The target is a toxin from Actinomycetes, possibly a single domain of it: MEVKDSALKHGVRPEDIRHALVNVIIVHFFDDYRMVVGPARDGSLLEVAVNRSSEVIHAMPVRPKFLRRK

The starting binder is a nanobody, numbered sequentially along its chain: QVQLQESGGGLVQAGDSLRLSCAASGRTSSIRFMGWFRQAPGKEREFVAASKSNNYIADSVKGRFTISRNNAKNTVYLQMNSLKPEDTAVYYCVAGSGRYYYRPDSDDYFEYWGQGTQVTVSS

Here is the predicted structure of the unmutated complex.
Amino acid sequence: MEVKDSALKHGVRPEDIRHALVNVIIVHFFDDYRMVVGPARDGSLLEVAVNRSSEVIHAMPVRPKFLRRK
Amino acid sequence: QVQLQESGGGLVQAGDSLRLSCAASGRTSSIRFMGWFRQAPGKEREFVAASKSNNYIADSVKGRFTISRNNAKNTVYLQMNSLKPEDTAVYYCVAGSGRYYYRPDSDDYFEYWGQGTQVTVSS
């Protein structure tokens, strides 16, 4: 797992990103990346974007739109 | 292949409690988590709760709903207390065999869904 600087700008620590990616609950598929929903170590849910090169490019507290399925 | 069977839905009054159950059968050793979504009329399905190593509850129901799991029976439970009319929805059991998705073309994450059980909360 490589975490890009852009993924750290919302203050989510790399350890919590890793925890979310190991404990995946929801995956949203987009053309150029996946948005993964999983928990931080304290149990709060994160949204984590992973690109096609398996790099983490975005992480923050989950927004409600990523807790829904069409 | 995993099959999910929900039970416990029904018609209740505001303030009542209800407990939903979901039993998994088939290739249950592949299940990584079990959980619940719900769909109110005219809305998309929304996350309610999931149980994996820990339990995760949507903010909209924290303090009122709890999730528990019996791994030996491959069964997940949703305890719904202090029910409100806005909790009225079809409740779906979900099970995932989730992994990291490190490759764009790798589709080794699967979600299995039950048929749903109706919960109706009257005022």

All structures and outcomes here come from computation, so better or worse reflects a prediction and never a measured affinity.

In round 1, what does isoleucine in place of the binder's Asp105, in CDR3, do?

Result: The swap is predicted to be neutral, so the starting design remains the parent, the design on which swaps are made. Aspartate only grazes the target's Arg52, and isoleucine finds no lasting partner, suggesting that this side chain contributes little.

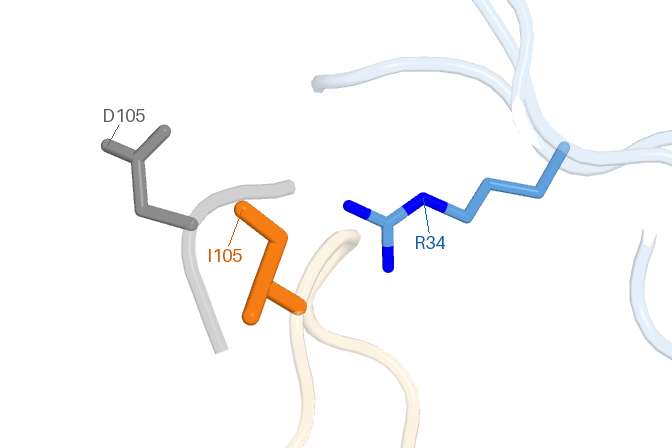
Isoleucine in place of Asp105, with target Arg34; close-ups show old side chains gray, new ones orange and target residues blue. These views use one predicted model apiece and draw its polar contacts as dashes; a bond that most other predictions lack is treated as absent in the text.

How does serine in place of CDR1's Phe33 fare in round 2?

Result: Computed binding goes down sharply. The phenylalanine ring rests on the target's Ile25, and small, polar serine probably cannot cover that hydrophobic side chain. The variant has no reliable docking position, so this explanation is an inference.

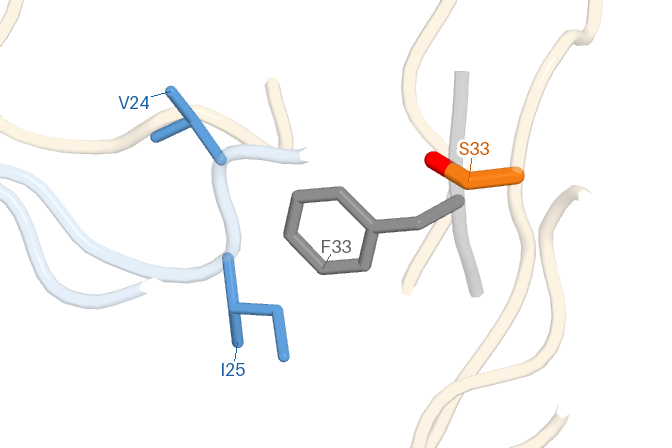
Serine in place of Phe33, with target Val24 and Ile25.

For round 3, what about isoleucine in place of Phe33, plus serine in place of CDR3's Arg103?

Result: Predicted affinity is much lower, and the binder's placement becomes uncertain. Isoleucine is hydrophobic but lacks the flat ring that meets target Ile25, while Arg103 has a backbone hydrogen bond with target Arg34 in the parent. Either swap could be responsible.

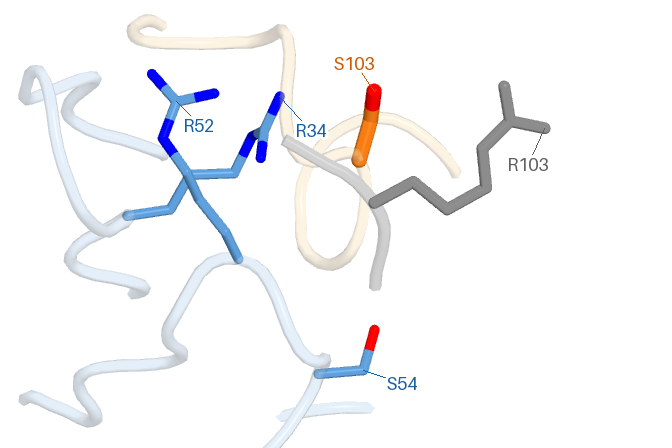
Serine in place of Arg103, with target Arg34, Arg52 and Ser54.

What happens in round 4 with tryptophan in place of Tyr101, in CDR3?

Result: This is predicted to weaken binding. Tyrosine lies against the target's Val27 and Arg34. The larger double ring may fit poorly there, though no dependable model of the complex shows how.

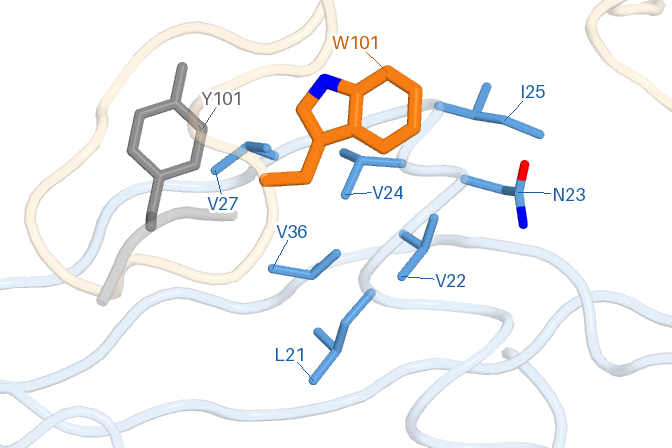
Tryptophan in place of Tyr101, with target residues including Val24, Ile25 and Val27.

What does round 5 bring, with histidine in place of Arg99 and asparagine in place of Tyr101?

Result: The pair is computed to be highly unfavorable, leaving the binding arrangement unresolved. Arg99 only brushes target Val24, so losing tyrosine's fit against Val27 and Arg34 is a plausible cause, although the swaps are not separated.

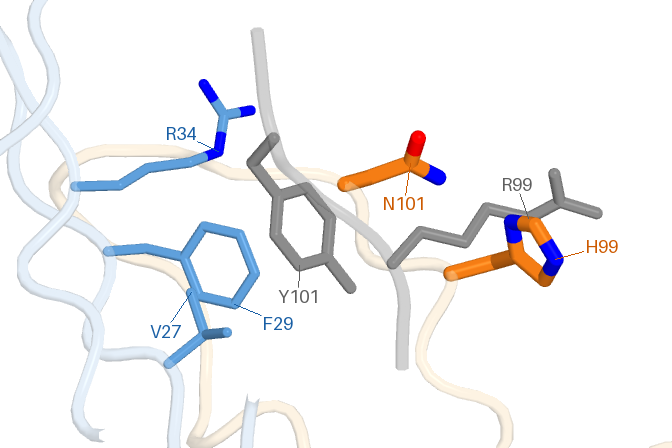
Histidine in place of Arg99 and asparagine in place of Tyr101, with target Val27, Phe29 and Arg34.

In round 6, what follows from leucine in place of CDR2's Tyr56?

Result: The swap is predicted to be strongly deleterious, and no clear docking emerges. Tyrosine spans the target's Ile25, Pro39 and Gly43. Aromatic rings sit well on proline and glycine, and shorter, branched leucine probably cannot cover the same surface.

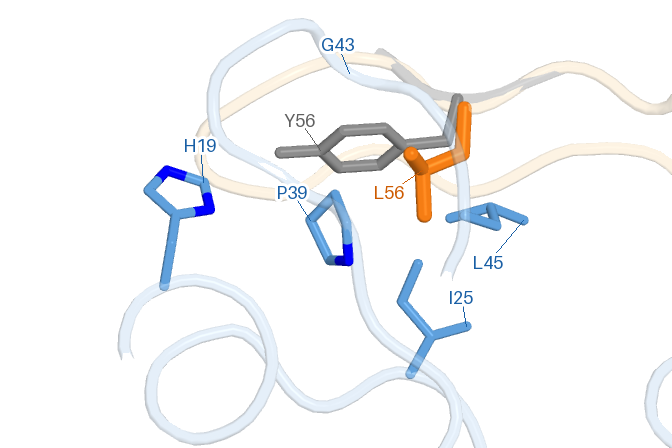
Leucine in place of Tyr56, with target residues including Ile25, Pro39 and Gly43.

How does round 7 go, with asparagine in place of Tyr102 and aspartate in place of Ser106?

Result: Computed binding falls steeply, and the variant cannot be placed reliably. These CDR3 residues make backbone hydrogen bonds to target Ser54 and Arg34, respectively. New side chains could disturb the loop shape supporting those bonds, but the contacts do not settle the cause.

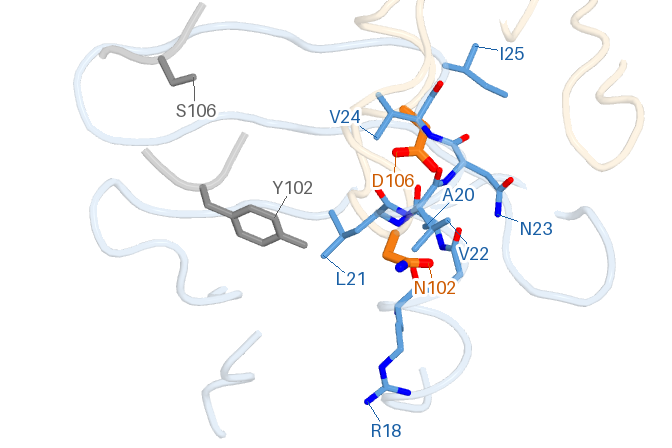
Asparagine in place of Tyr102 and aspartate in place of Ser106, with target residues Arg18 through Ile25.

What of round 8, with lysine in place of Ser53 and histidine in place of Tyr56, both in CDR2?

Result: Predicted affinity is far lower, with no trustworthy docking. Ser53 just reaches target Asn23. Histidine, like leucine, may be too small for the patch around Pro39, though the long, charged lysine could also contribute.

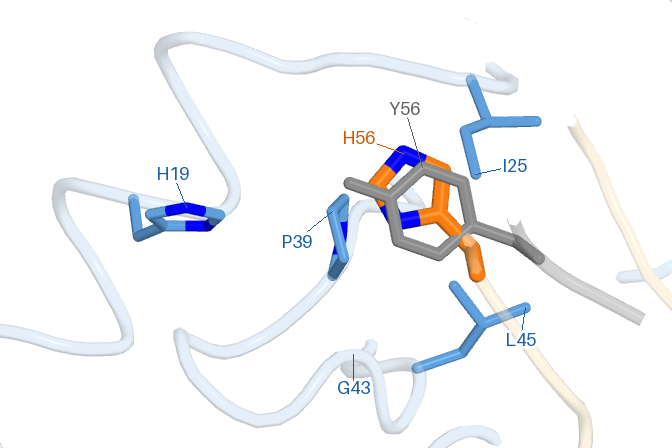
Histidine in place of Tyr56, with target residues including Ile25, Pro39 and Gly43.

In round 9, how does isoleucine in place of Phe33 combine with asparagine in place of Tyr102?

Result: Together they are predicted to weaken binding greatly, and the complex is poorly defined. Both the ring on target Ile25 and the residue bonded to Ser54 are replaced. Neither swap is tested alone, so blame cannot be divided.

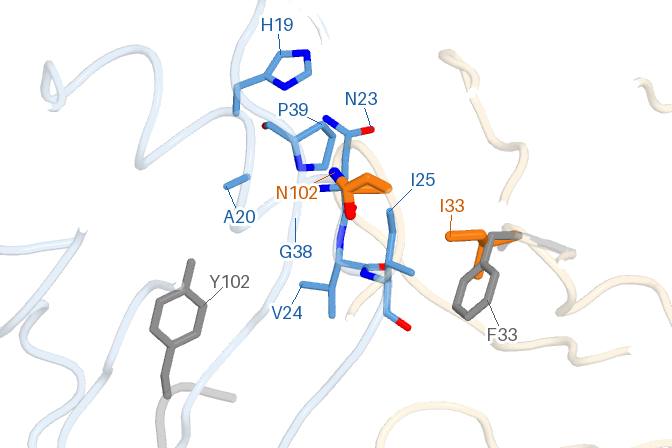
Isoleucine in place of Phe33 and asparagine in place of Tyr102, with target residues including Val24, Ile25 and Pro39.

What does tyrosine in place of CDR3's Pro104 do in round 10?

Result: It is computed to be very unfavorable, with no convincing binding position. Proline sits against target Arg52 and restrains the binder's backbone. Tyrosine may loosen the loop or crowd the site.

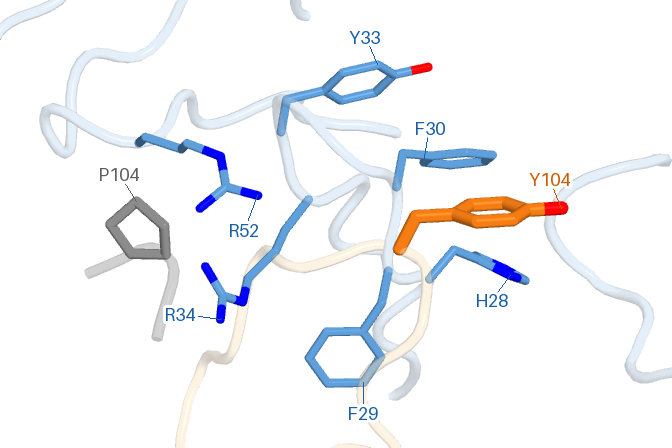
Tyrosine in place of Pro104, with target residues including Phe29, Arg34 and Arg52.

For round 11, what comes of threonine in place of Ser53 and methionine in place of CDR3's Glu111?

Result: Predicted affinity is much higher, and this variant becomes the parent. Glutamate's salt bridge with target Arg69 gives way to light methionine contacts with Ile25 and Arg69, while threonine loses serine's faint touch on Asn23. Elsewhere, binder Lys52 gains a hydrogen bond to Asn23, and Tyr102 settles against Arg34. An uncharged residue may suit the hydrophobic surface near Ile25, but these modest changes neither explain so large a gain nor single out one swap.

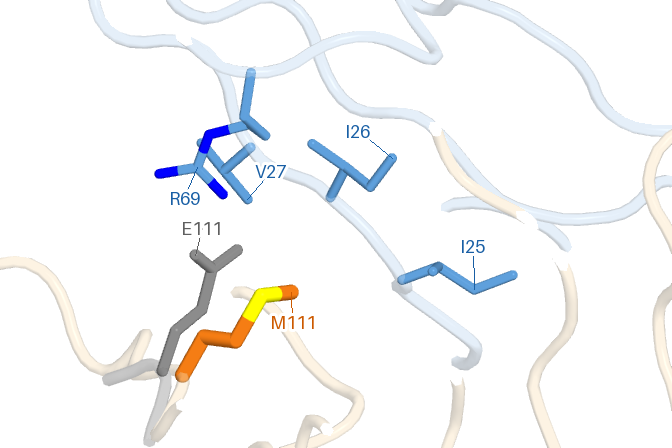
Methionine in place of Glu111, with target Ile25, Ile26, Val27 and Arg69.

How do lysine in place of Gly98 and asparagine in place of Asp107, both in CDR3, fare in round 12?

Result: Computed binding goes down. Glycine's slight contact with target Val24 disappears, as does aspartate's salt bridge with Arg34, and neither replacement holds a contact. Lost charge pairing or added bulk at position 98 could account for it.

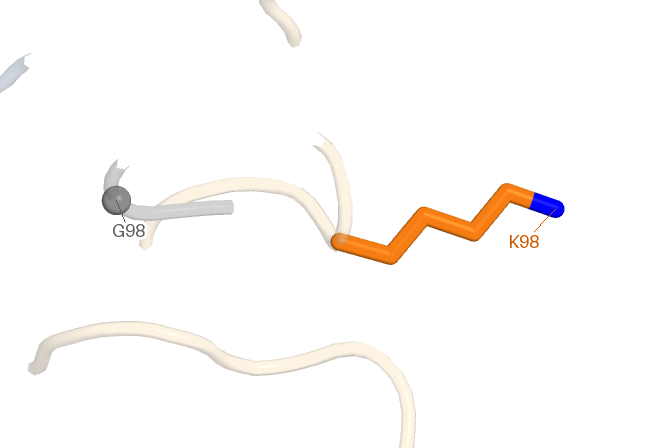
Lysine in place of Gly98.

In round 13, what is the effect of isoleucine in place of CDR2's Lys52?

Result: The swap is predicted to strengthen binding and is carried forward. Lysine's hydrogen bonds to target Asn23 and the Val22 backbone are traded for packing against Asn23. Binder Thr53 now hydrogen-bonds to Asn23, Arg99 leans on Val22, and Tyr100 pairs backbones with Leu21, although a few contacts with Ile25 and Arg69 lapse. The compact side chain may let its neighbors fit better.

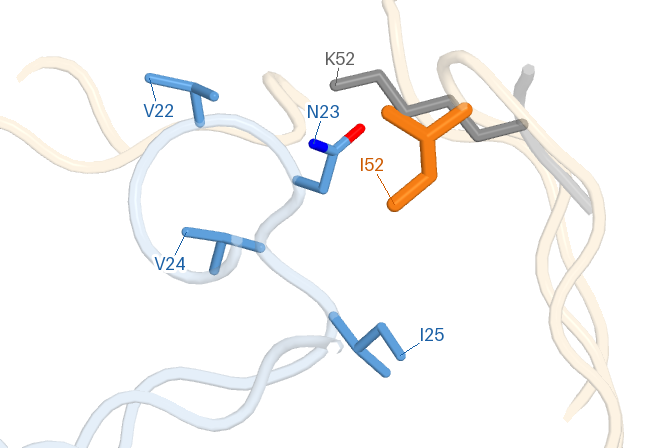
Isoleucine in place of Lys52, with target Val22, Asn23, Val24 and Ile25.

What happens in round 14 with leucine in place of both Phe33 and CDR3's Tyr109?

Result: The pair is predicted to be severely deleterious, and docking becomes unreliable. Phe33 covers target Ile25, while Tyr109 lies across Val24, Val27 and Phe29 and hydrogen-bonds to the Val27 backbone. Leucine offers neither ring nor hydroxyl, and either site could be the problem.

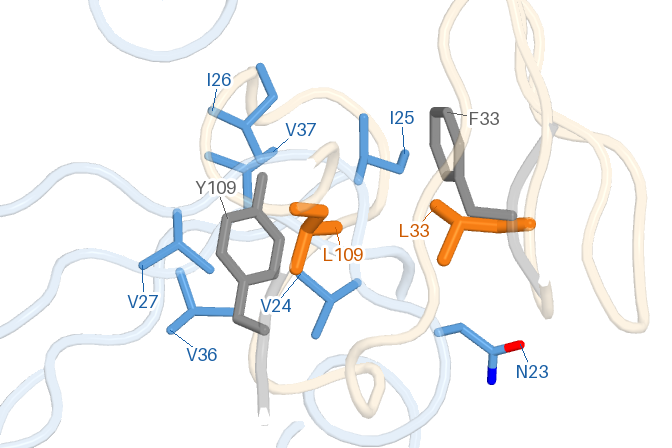
Leucine in place of Phe33 and Tyr109, with target residues including Val24, Ile25 and Val27.

For round 15, what about phenylalanine in place of Tyr102 and lysine in place of Arg103?

Result: Predicted affinity is essentially unchanged, and the parent stays. Tyrosine contacts target Arg34, Val50 and Arg52, with a backbone hydrogen bond to Ser54, whereas phenylalanine rests on Arg52 and Ser54. Neither residue at 103 holds a contact. The hydroxyl at 102 appears dispensable.

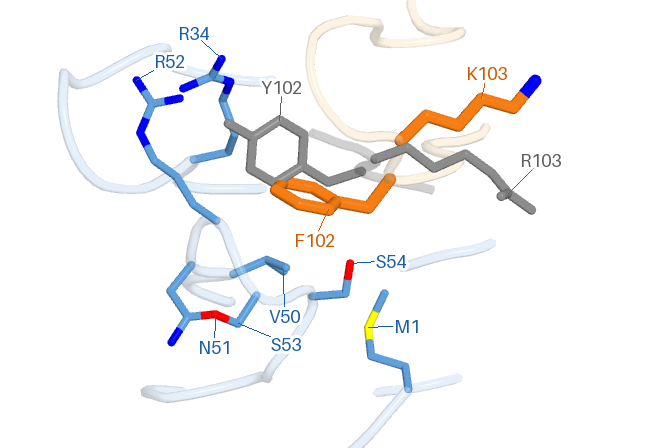
Phenylalanine in place of Tyr102 and lysine in place of Arg103, with target residues including Arg34, Arg52 and Ser54.

In round 16, how do alanine in place of Tyr102 and phenylalanine in place of Met111 perform?

Result: They are computed to be unfavorable. Alanine gives up the ring's packing and makes only a backbone hydrogen bond to target Arg34. Phenylalanine sits more firmly than methionine on Ile25 and Ile26, but binder Glu44 and Arg45 release target Lys70. The losses seem to outweigh the gains, with neither swap isolated.

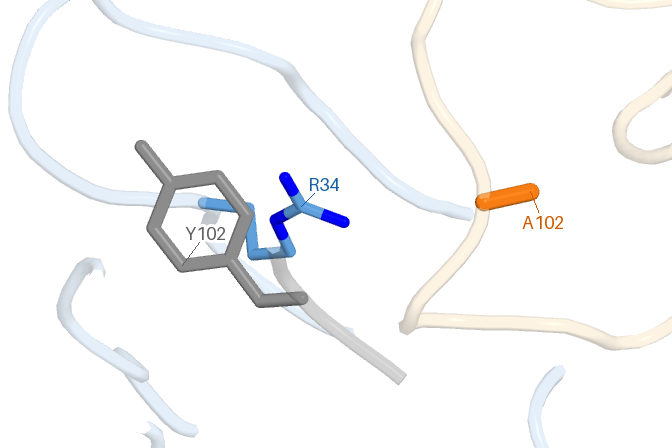
Alanine in place of Tyr102, with target Arg34.

What does aspartate in place of Gly98 do in round 17?

Result: It is predicted to weaken binding drastically, leaving no credible docking. In the parent, glycine's backbone hydrogen-bonds to that of target Val24. Since the lysine variant also fares poorly, lack of room is a likelier explanation than the sign of the charge.

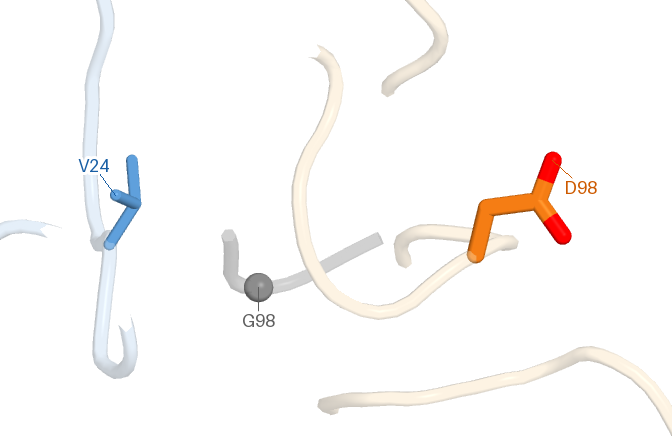
Aspartate in place of Gly98, with target Val24.

The best design comes from round 13 and carries Ile52, Thr53 and Met111. Its interface is confidently modelled, and its predicted affinity is far above that of the start: QVQLQESGGGLVQAGDSLRLSCAASGRTSSIRFMGWFRQAPGKEREFVAASITNNYIADSVKGRFTISRNNAKNTVYLQMNSLKPEDTAVYYCVAGSGRYYYRPDSDDYFMYWGQGTQVTVSS

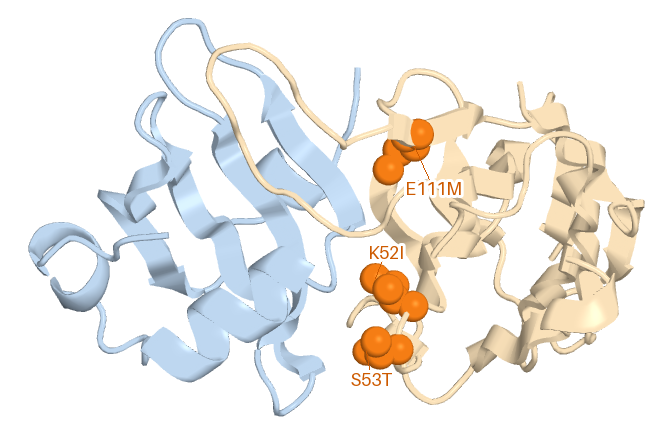
The final complex, with the target pale blue, the binder pale orange and side chains that differ from the start as orange spheres.

The predictions favor aromatic cover for the target's hydrophobic surface: binder Phe33 on Ile25, Tyr56 on Pro39 and Gly43, and Tyr109 across Val24, Val27 and Phe29. In the final model, Tyr100 covers target Val27, Arg34, Val36 and Val50, and Asp107 pairs with Arg34. Framework Phe37, Glu44, Arg45 and Phe47 also contact Ile26 and the target's tail, though no round tests them.

They also favor glycine at binder position 98, proline at 104, tyrosine at 101, and tyrosine or phenylalanine at 102. Beside target Asn23, isoleucine at 52 is preferred to lysine, while Thr53 and Met111 are supported only as a pair. The changes to avoid, by these predictions, are shrinking the interface rings, enlarging Tyr101 or Pro104, and putting a charged side chain at 98.